# Reading an Antibody Interface on a FeoA-like Domain, Edit by Edit

The target is a ferrous iron transporter FeoA-like domain-containing protein from the Terrabacteria group, possibly one domain of a longer chain: MTLDELPRSGRAMVTGLDASGAARRRLMDLGVLPGVEVTAEGTSPLGDPTAYRVRDTVIALRRVQARGIHVVLWGER

The starting design is an antibody Fv, heavy then light chain, each numbered sequentially from its own first residue: VH: EVQLVQSGAEVKKPGESLKISCKASGYTSTEALYGWVRQMPGKGLEWMGIIDLGDSRTRYSPSFQGQVTISADKSISTAYLQWSSLKASDTAMYYCARDTAEFLYFAYWGQGTLVTVSS VL: DIQMTQSPSSLSASVGDRVTITCQASQDVGFYLNWYQQKPGKAPKLLIYDADNLQTGVPSRFSGSGSGTDFTLTISSLQPEDIATYYCQQMNGFSPATFGQGTKVEIK

Backbone model:
């Protein structure tokens, strides 16, 4: 599934990124890496962007960005 | 190429209604957000609000909540800014702007619409 | 509301000078801080997004830095075409966006 499909308070593990170049490097610098847990914290009143917790940091991702981040639900081993 | 073309300058009297437009052309994302920005003569930029053209969800600056109406017609890729009763203090330049859909910053700007409200 | 305060309000510098403009947020805005240039009689133009990313087509003499509450726009070597008013803006989609009051840059 992709990160934009994660419901509020949902937890997931990153499995891959579609982004390349500078966009990919920025996501990786923010801690969005394969094997890392992400949690959906809440969506803005407009329904985009959504706040995600990655380690100790909360980042806002637009739906277009989140759609390029592949995840599996945390605890589905 | 995204282009934002605004409706022409307006000269109005206090108490009159007004609706100005911002038409997007070129590549149009269904997920891009459109904003309105006021600039009073000789003053800085003020964010008025933002709208999703797809579903018309809108958010206003507290300073403009209840003072204007932001609306859209997605069938013609157009955003609107509307007053039911203009005041002399509404005299300003009004810009529309669009984000990139991937990021929430104003990458594209219209040419501006000058609104003059005087007796 | 998040207040954005720019310094200085105006400045005058010579061609070739290094120019620094600061922007201070009343609350932590992370890296969600943009810089715009507005030349007289023209619409604003995006220069820097998300604190330090240069927009496509903007000359490399422009750079941004900072995070949290303190941000800086730098012009490494001022050119005549850089006469403009510069605005910072915080915008993250969760709180109302706000602009700084602007910094007018002139050539001596």
């Amino acid at each position: 599934m992709t990160l934009d499909e994660l419901p509020r308070s949902g937890r997931a593990m990153v499995t891959g990124l579609d982004a390349s170049g500078a966009a990919r490097r920025r996501l990786m610098d923010l801690g969005v890496l394969p094997g890392v847990e992400v949690t959906a914290e809440g969506t803005s009143p407009l329904g985009d962007p959504t706040a995600y917790r990655v380690r100790d940091t909360v980042i806002a991702l637009r739906r277009v960005q989140a759609r390029g981040i592949h995840v599996v639900l945390w605890g589905e081993r | 190429e995204v282009q934002l073309v605004q409706s022409g300058a307006e000269v109005k009297k206090p108490g009159e209604s007004l609706k100005i437009s911002c038409k997007a052309s070129g590549y149009t994302s269904t997920e891009a957000l459109y904003g309105w920005v006021r600039q009073m003569p000789g003053k800085g930029l003020e964010w008025m609000g933002i709208i999703d053209l797809g579903d018309s969800r809108t958010r206003y600056s507290p300073s403009f909540q209840g003072q204007v109406t932001i609306s859209a017609d997605k069938s013609i890729s157009t955003a609107y800014l509307q007053w039911s009763s203009l005041k002399a203090s509404d005299t300003a330049m009004y810009y529309c702007a669009r984000d990139t859909a991937e990021f929430l910053y104003f990458a594209y700007w219209g040419q501006g619409t000058l609104v003059t409200v005087s007796s | 509301d998040i207040q954005m305060t720019q310094s200085p309000s105006s400045l005058s510098a010579s061609v070739g000078d290094r120019v620094t403009i600061t922007c201070q947020a009343s609350q932590d805005v992370g890296f969600y801080l943009n810089w715009y240039q507005q030349k007289p009689g023209k619409a604003p133009k995006l220069l820097i997004y998300d604190a330090d990313n240069l927009q496509t087509g903007v000359p490399s003499r422009f750079s941004g830095s900072g995070s949290g509450t303190d941000f800086t726009l730098t012009i490494s070597s001022l050119q005549p075409e850089d006469i403009a008013t510069y605005y910072c803006q915080q915008m993250n989609g969760f709180s109302p966006a706000t602009f700084g009051q602007g910094t007018k840059v002139e050539i001596k």

Structures and binding outcomes here are all computed predictions, not experimental findings.

## Trial 1: light G93D

Does the light G93D variant, edited in CDR-L3, still hold onto the target as well as the starting design, which is the first running best?

Result: No, it is predicted to hold on less well, so light G93 stays.

In the starting design, light G93 lies close to target S44, P45 and P49 but makes only slight contact with them. With aspartate there, the model no longer settles on a reliable placement for the residue, so its new contacts cannot be read. Glycine has no side chain, and a likely reason for the loss is that this spot has little room for one.

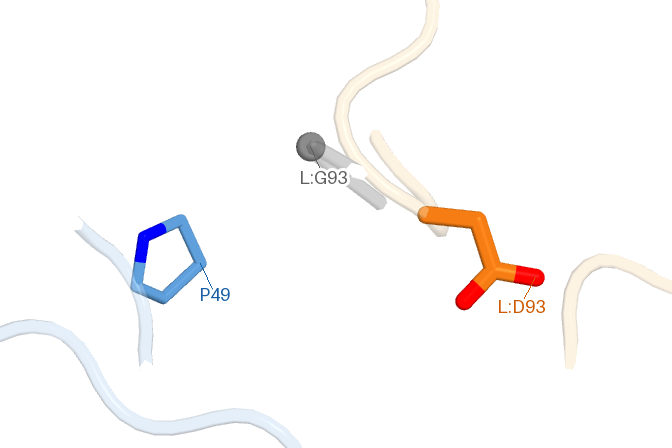
Close-up of light G93D, with the old side chain in gray, the new one in orange and target residue P49 in blue. Each close-up shows one of several predicted models, with close polar atoms joined by dashes; a bond that most other predictions lack is treated as absent in the text.

## Trial 2: heavy D52N

How does heavy D52N, an edit in CDR-H2, alter the way the binder recognises the target?

Result: Recognition is predicted to improve, and N52 is carried forward in the new running best.

Heavy D52 has no lasting contact with the target. The asparagine that replaces it uses its side chain to hydrogen-bond to the backbone of target L46. Nearby, heavy R57 also comes to rest against target G47, while the backbone of heavy A101 gives up a hydrogen bond to target R62. The new bond to L46 probably outweighs that loss. Asparagine is almost the same size as aspartate but is neutral, so the edit changes the chemistry far more than the shape.

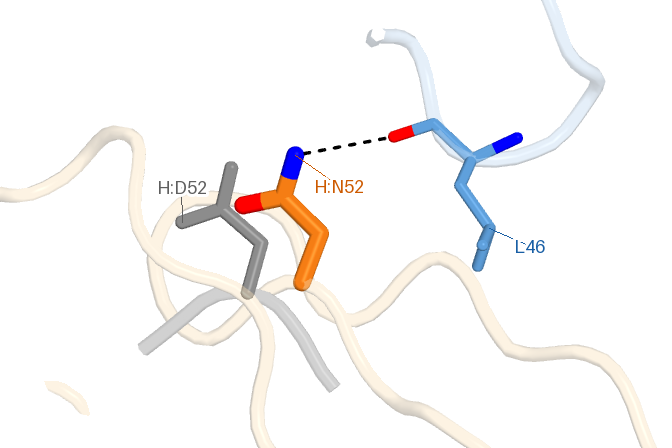
Close-up of heavy D52N, with target residue L46 drawn.

## Trial 3: heavy R57W

Claim: the heavy R57W variant, with tryptophan in CDR-H2, is a better binder than the running best. Agree or disagree?

Result: Disagree; it is predicted to bind worse, and heavy R57 is kept.

Heavy R57 packs against target L46 and G47. Tryptophan covers those two and reaches target P45 as well, so by contact alone it looks like a gain. The model also places heavy E31 close to target D48, however, and both are negatively charged. That repulsion may be part of the cost. The trial shows that touching more residues does not guarantee stronger predicted binding.

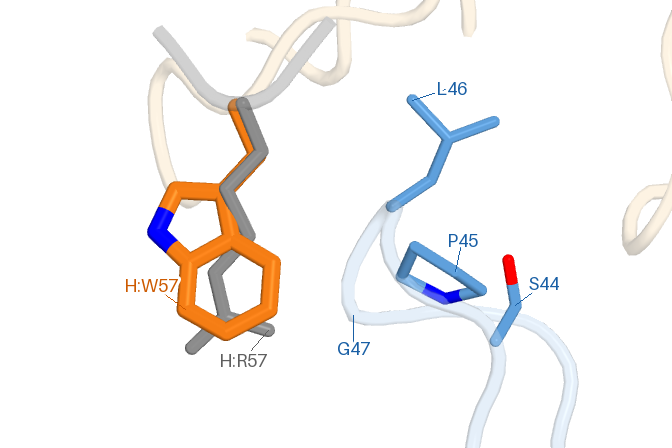
Close-up of heavy R57W, with target residues S44, P45, L46 and G47 drawn.

## Trial 4: heavy R57K and light F31Y

Determine whether predicted binding rises after heavy R57K, in CDR-H2, together with light F31Y, in CDR-L1.

Result: Yes, it rises in the model, and both edits join the running best.

Heavy R57 rests on target L46 and G47; lysine keeps the positive charge and the contact with L46 but lets go of G47. On the light chain, F31 packs on target L30, and tyrosine covers both L30 and target R26. An aromatic ring can sit well against both a leucine and the long side chain of an arginine, which may favour the tyrosine. The two edits arrive together, though, so neither can be given the credit.

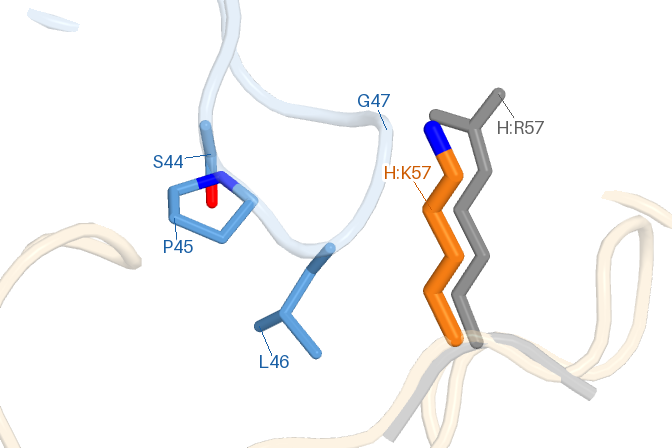
Close-up of heavy R57K, with target residues S44, P45, L46 and G47 drawn.

## Trial 5: heavy A101F and light Y32W

Does the variant with heavy A101F, in CDR-H3, and light Y32W, in CDR-L1, still hold onto the target as well as before?

Result: No, it is predicted to hold on far less well, and neither edit is kept.

Heavy A101 makes only light contact with target R62 and V64. Phenylalanine appears to do more, packing on V64 while its backbone hydrogen-bonds to R62. The light chain gives something up: the Y32 side chain hydrogen-bonds to the backbone of target A60, and tryptophan replaces that bond with packing on target I59 and A60. Tryptophan lacks tyrosine's hydroxyl group, so the lost bond is a plausible cause, but the pairing leaves the blame unassigned.

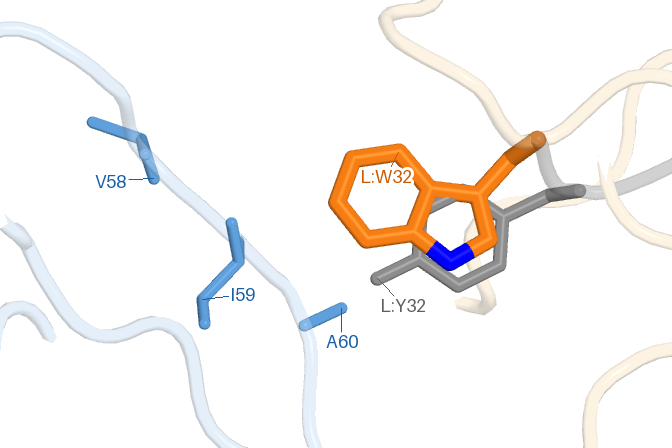
Close-up of light Y32W, with target residues V58, I59 and A60 drawn.

## Trial 6: heavy F103Q and light D52Q

How do heavy F103Q, in CDR-H3, and light D52Q, in CDR-L2, alter the way the binder recognises the target?

Result: Recognition is predicted to worsen, and both original residues stay.

Heavy F103 packs on target Q65 and hydrogen-bonds through its backbone to target R62. Glutamine keeps the backbone bond and loses the packing. Light D52 forms a salt bridge with target R26, which a neutral glutamine cannot do. Light D50 takes up a salt bridge with R26 instead, but loses its own backbone hydrogen bond to that arginine. Light Y31 also moves off R26, and light Y32 off target A60. The disturbed contacts around R26 probably matter, though the trial does not separate the two edits.

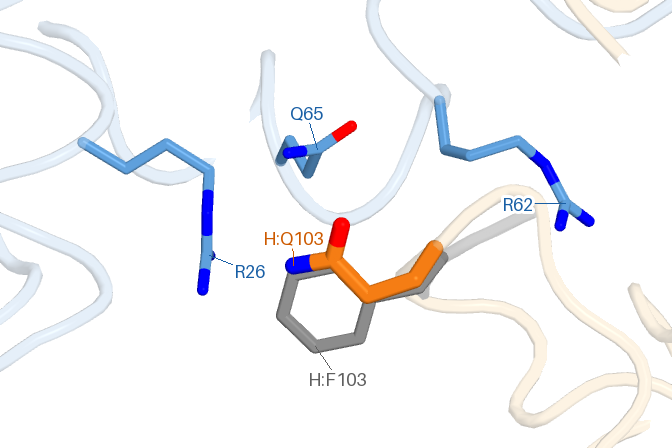
Close-up of heavy F103Q, with target residues R26, R62 and Q65 drawn.

## Trial 7: light G93R

Claim: the light G93R variant, which puts arginine in CDR-L3, is a better binder than the running best. Agree or disagree?

Result: Disagree; it is predicted to bind far worse, and glycine remains.

In the running best, the backbone of light G93 hydrogen-bonds to target S44. The model cannot place the arginine dependably, so that bond can no longer be counted on. Arginine is long and bulky where glycine has nothing, and crowding is the simplest inference. Its charge is opposite to that of the aspartate in trial 1, so the sign of the charge does not seem to be the main issue.

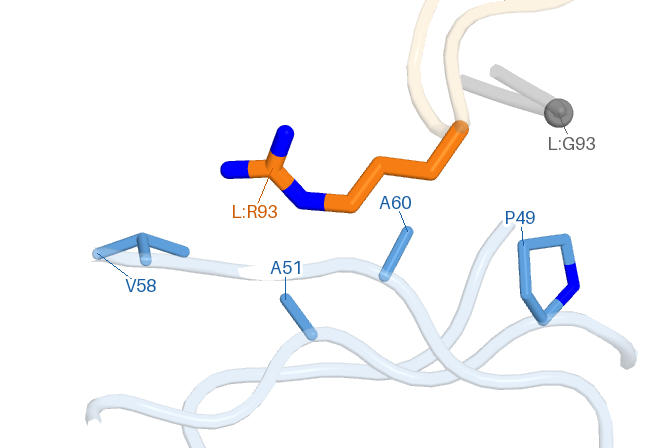
Close-up of light G93R, with target residues P49, A51, V58 and A60 drawn.

## Trial 8: light G93S

Determine whether predicted binding rises after light G93S, which places a small, neutral residue at the same CDR-L3 position.

Result: No, it falls far in the model, and glycine stays once more.

Again the starting point is a backbone hydrogen bond from light G93 to target S44, and again the replacement has no dependable placement. Serine is among the smallest side chains and carries no charge, so this trial suggests that even a little added bulk is unwelcome here.

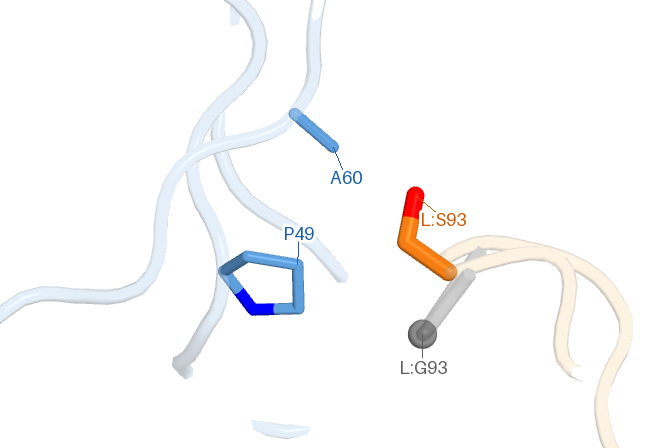
Close-up of light G93S, with target residues P49 and A60 drawn.

## Trial 9: heavy K57Q and heavy E102H

Does the variant with heavy K57Q, in CDR-H2, and heavy E102H, in CDR-H3, still hold onto the target as well as before?

Result: No, it is predicted to hold on less well, and K57 and E102 both stay.

The contacts do not explain this. Heavy residue 57 packs on target L46 with either side chain, and heavy residue 102 packs on target V64 with either. What does change is charge: glutamine removes the positive charge of lysine, and histidine removes the negative charge of glutamate. That may matter beyond direct contact, but the trial cannot say which edit costs more.

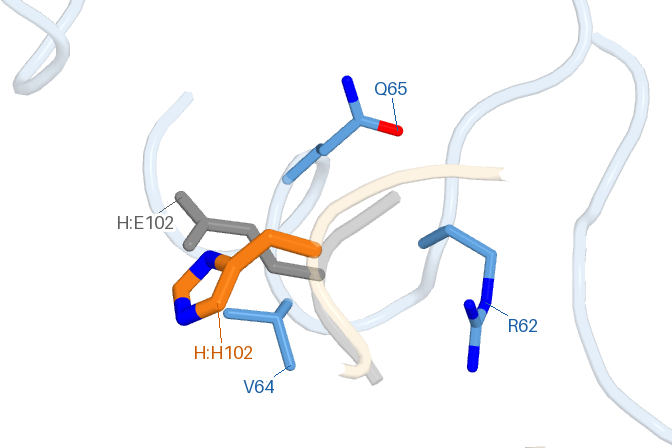
Close-up of heavy E102H, with target residues R62, V64 and Q65 drawn.

## Trial 10: heavy R59P

How does heavy R59P, near the end of the CDR-H2 contact region, alter the way the binder recognises the target?

Result: Recognition is predicted to worsen, and R59 is kept.

Both arginine and proline pack on target L46, so the listed contact gives no reason for the drop. Arginine is long, flexible and positively charged, while proline is short, rigid and neutral. Losing those properties could plausibly weaken the fit, even though the same neighbour is touched.

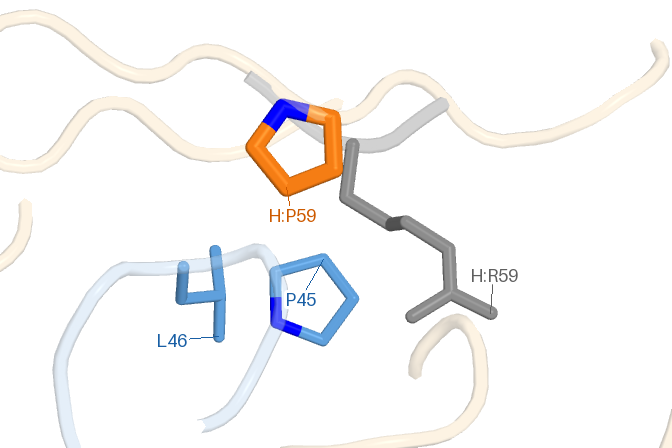
Close-up of heavy R59P, with target residues P45 and L46 drawn.

## Trial 11: heavy N52M and light N92W

Claim: the variant with heavy N52M, in CDR-H2, and light N92W, in CDR-L3, is a better binder than the running best. Agree or disagree?

Result: Disagree; it is predicted to bind far worse, and neither edit is carried forward.

The side chain of heavy N52 hydrogen-bonds to the backbone of target L46. Methionine, which is apolar, packs on target D48 instead. Light N92 makes only slight contact with target P49 and A60, and tryptophan packs more fully on A60. Next to it, light F94 loses its packing on target P49, T50 and A60 and gains only G42. The lost hydrogen bond likely hurts, as may the displaced phenylalanine, but their shares cannot be told apart.

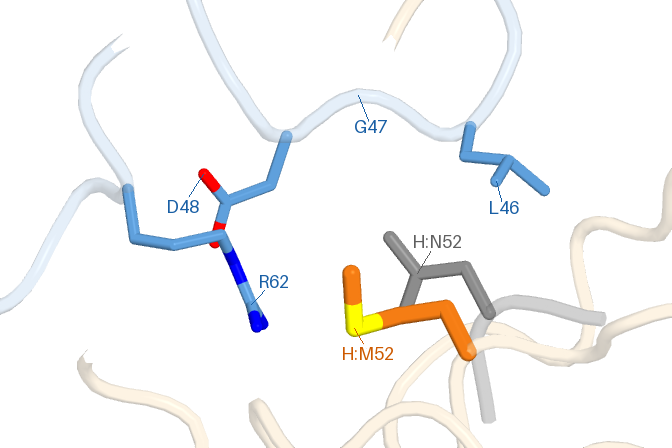
Close-up of heavy N52M, with target residues L46, G47, D48 and R62 drawn.

## Trial 12: heavy D55E and heavy F103Y

Determine whether predicted binding rises after heavy D55E, in CDR-H2, together with heavy F103Y, in CDR-H3.

Result: Yes, it rises in the model, and both edits enter the running best.

Heavy D55 makes only slight contact with target L46 and G47. Glutamate has the same charge on a slightly longer side chain, and it forms a salt bridge with target R63. Heavy Y103 keeps the backbone hydrogen bond to target R62 but loses the packing that F103 had on target Q65. The salt bridge is the likelier source of the gain, though the trial does not isolate it.

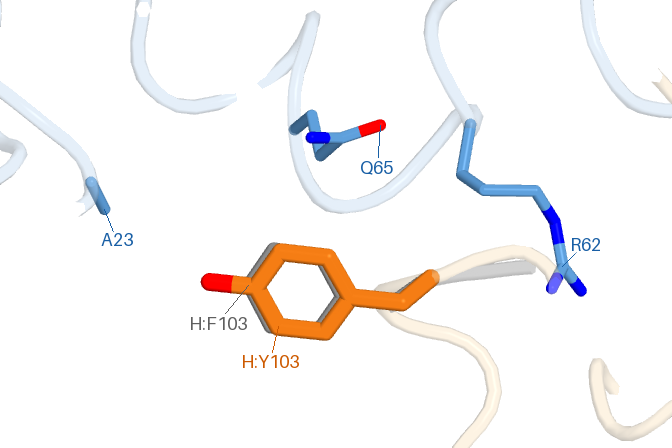
Close-up of heavy F103Y, with target residues A23, R62 and Q65 drawn.

## Trial 13: heavy A101P and heavy Y103D

Does the variant with heavy A101P and heavy Y103D, both in CDR-H3, still hold onto the target as well as before?

Result: Yes, about as well by prediction, but with no gain the running best keeps A101 and Y103.

The contacts agree with that outcome. Proline makes the same slight contact with target R62 and V64 as alanine does. At heavy 103, the hydrogen bond to R62 comes from the backbone, and it survives the change from tyrosine to aspartate. An interaction made by the backbone can outlast a large change of side chain.

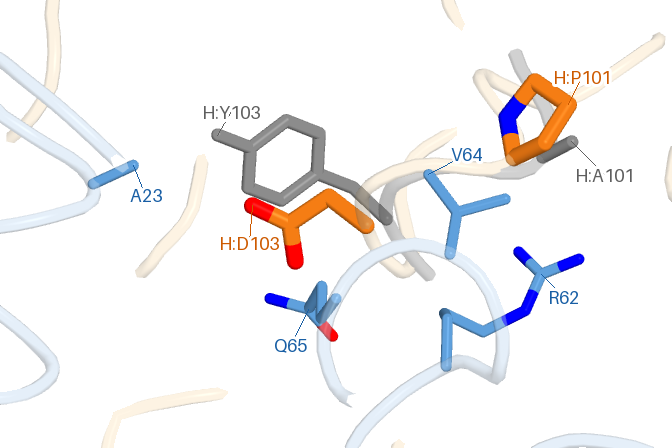
Close-up of heavy Y103D and heavy A101P, with target residues A23, R62, V64 and Q65 drawn.

## Trial 14: heavy L33F and heavy Y103F

How do heavy L33F, in CDR-H1, and heavy Y103F, in CDR-H3, alter the way the binder recognises the target?

Result: Recognition is predicted to improve, and both edits are carried forward.

Heavy L33 packs only on target R62, while the larger, aromatic phenylalanine reaches target L46 and D48 too. Heavy 103 returns to its starting residue, and F103 now packs on target A23 and Q65. Its backbone bond to R62 disappears, but the backbone of heavy A101 makes one instead. Heavy L104 loses its packing on target P49 and R62. The wider contact surface probably helps, with the credit shared between the edits.

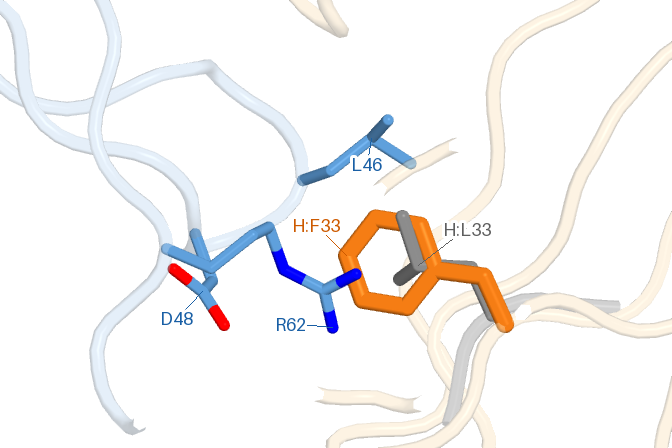
Close-up of heavy L33F, with target residues L46, D48 and R62 drawn.

## Trial 15: heavy D99E

Claim: the heavy D99E variant, with a longer acid in CDR-H3, is a better binder than the running best. Agree or disagree?

Result: Disagree; it is predicted to bind worse, and D99 stays.

Both acids form a salt bridge with target R62. With glutamate, the backbones of heavy T100 and F103 also gain hydrogen bonds to R62, and heavy L104 packs on target P49, while F103 loses its packing on target Q65. Most of these changes look favourable, so the contacts do not account for the drop. The extra length of glutamate may suit this part of the loop poorly.

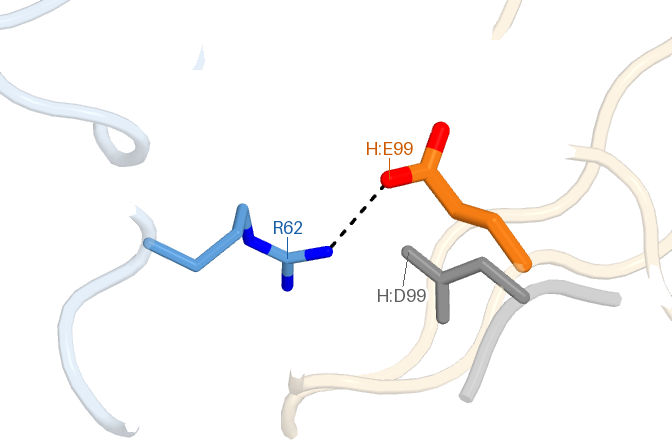
Close-up of heavy D99E, with target residue R62 drawn.

## Trial 16: heavy A101H and light Y31E

Determine whether predicted binding rises after heavy A101H, in CDR-H3, together with light Y31E, in CDR-L1.

Result: No, it falls far in the model, and both A101 and Y31 are kept.

Light Y31 packs on target R26 and L30. Glutamate gains a salt bridge with R26 but gives up L30, which a charged side chain suits poorly. The backbone of light D50 also loses its hydrogen bond to R26, and light F94 its packing on target A60. On the heavy chain, histidine packs on target V64, but the backbone bond from A101 to target R62 is lost; F103 picks one up, and heavy R59 reaches target P45. The two edits cannot be judged separately.

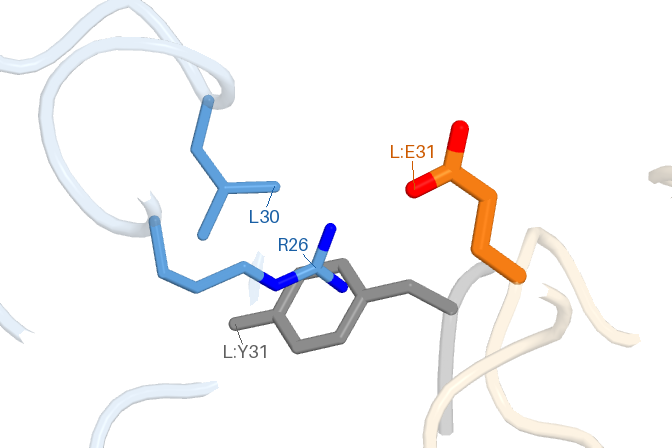
Close-up of light Y31E, with target residues R26 and L30 drawn.

## Trial 17: heavy E55S and heavy A101D

Does the variant with heavy E55S, in CDR-H2, and heavy A101D, in CDR-H3, still hold onto the target as well as before?

Result: No, it is predicted to hold on less well, and the running best is unchanged.

Heavy E55 forms a salt bridge with target R63. Serine is short and neutral, so it cannot, although its side chain does hydrogen-bond to the backbone of target L46. Heavy A101 loses its backbone bond to target R62 when it becomes aspartate, leaving slight contact with R62 and V64, while the backbone of F103 gains such a bond. The missing salt bridge is a likely cost, but the second edit may contribute.

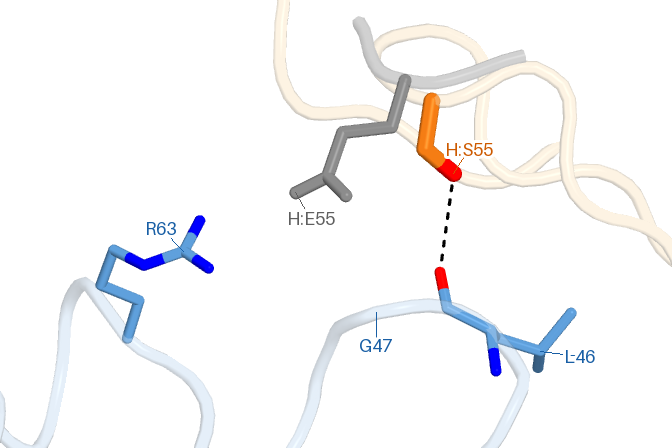
Close-up of heavy E55S, with target residues L46, G47 and R63 drawn.

## The final design

The overall best is the design reached in trial 14, predicted to bind far better than the start. It differs by heavy L33F, D52N, D55E and R57K and by light F31Y; heavy 103 is phenylalanine, as it was at the outset.

Final design, heavy then light chain: VH: EVQLVQSGAEVKKPGESLKISCKASGYTSTEAFYGWVRQMPGKGLEWMGIINLGESKTRYSPSFQGQVTISADKSISTAYLQWSSLKASDTAMYYCARDTAEFLYFAYWGQGTLVTVSS VL: DIQMTQSPSSLSASVGDRVTITCQASQDVGYYLNWYQQKPGKAPKLLIYDADNLQTGVPSRFSGSGSGTDFTLTISSLQPEDIATYYCQQMNGFSPATFGQGTKVEIK

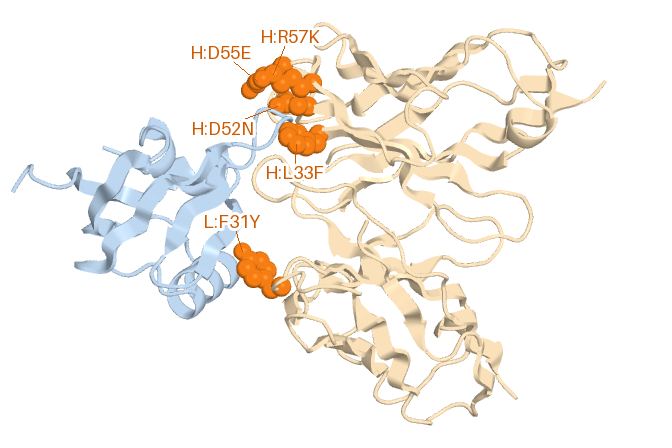
The whole final complex, with the target in pale blue, the binder in pale orange and the side chains that differ from the start as orange spheres.

## What this target wants from a binder

The predictions favor acids facing the target's arginines. In the final model, heavy E31 pairs with target R63 and R67, heavy E55 with R63, heavy D99 with R62, and light D52 with R26. Length matters as well as charge: at heavy 99, aspartate is preferred to glutamate in a clean single edit, while at heavy 55 glutamate looks better than aspartate or serine, though only in paired trials.

Around target L46, the predictions favor asparagine at heavy 52, whose gain over aspartate is isolated. They also favor a positive charge at heavy 57, where tryptophan alone does worse and lysine and glutamine were tested only in pairs, and arginine rather than proline at heavy 59. Phenylalanine at heavy 33 seems to help, again from a paired trial.

On the light chain, tyrosines at 31 and 32 look well suited to target R26, L30 and A60, though every trial there included a second edit. F94 packs broadly across the target but was never varied. The clearest warning is at light 93: aspartate, arginine and serine each do worse alone, so glycine should stay.

Heavy 101 is best left small, since phenylalanine, histidine and aspartate all appear in weaker pairs, while proline appears in a neutral one. Heavy 103 is less settled, because several residues are tolerated there in different company. Above all, a new contact is not worth much if it displaces a hydrogen bond, a salt bridge or a well-packed neighbour.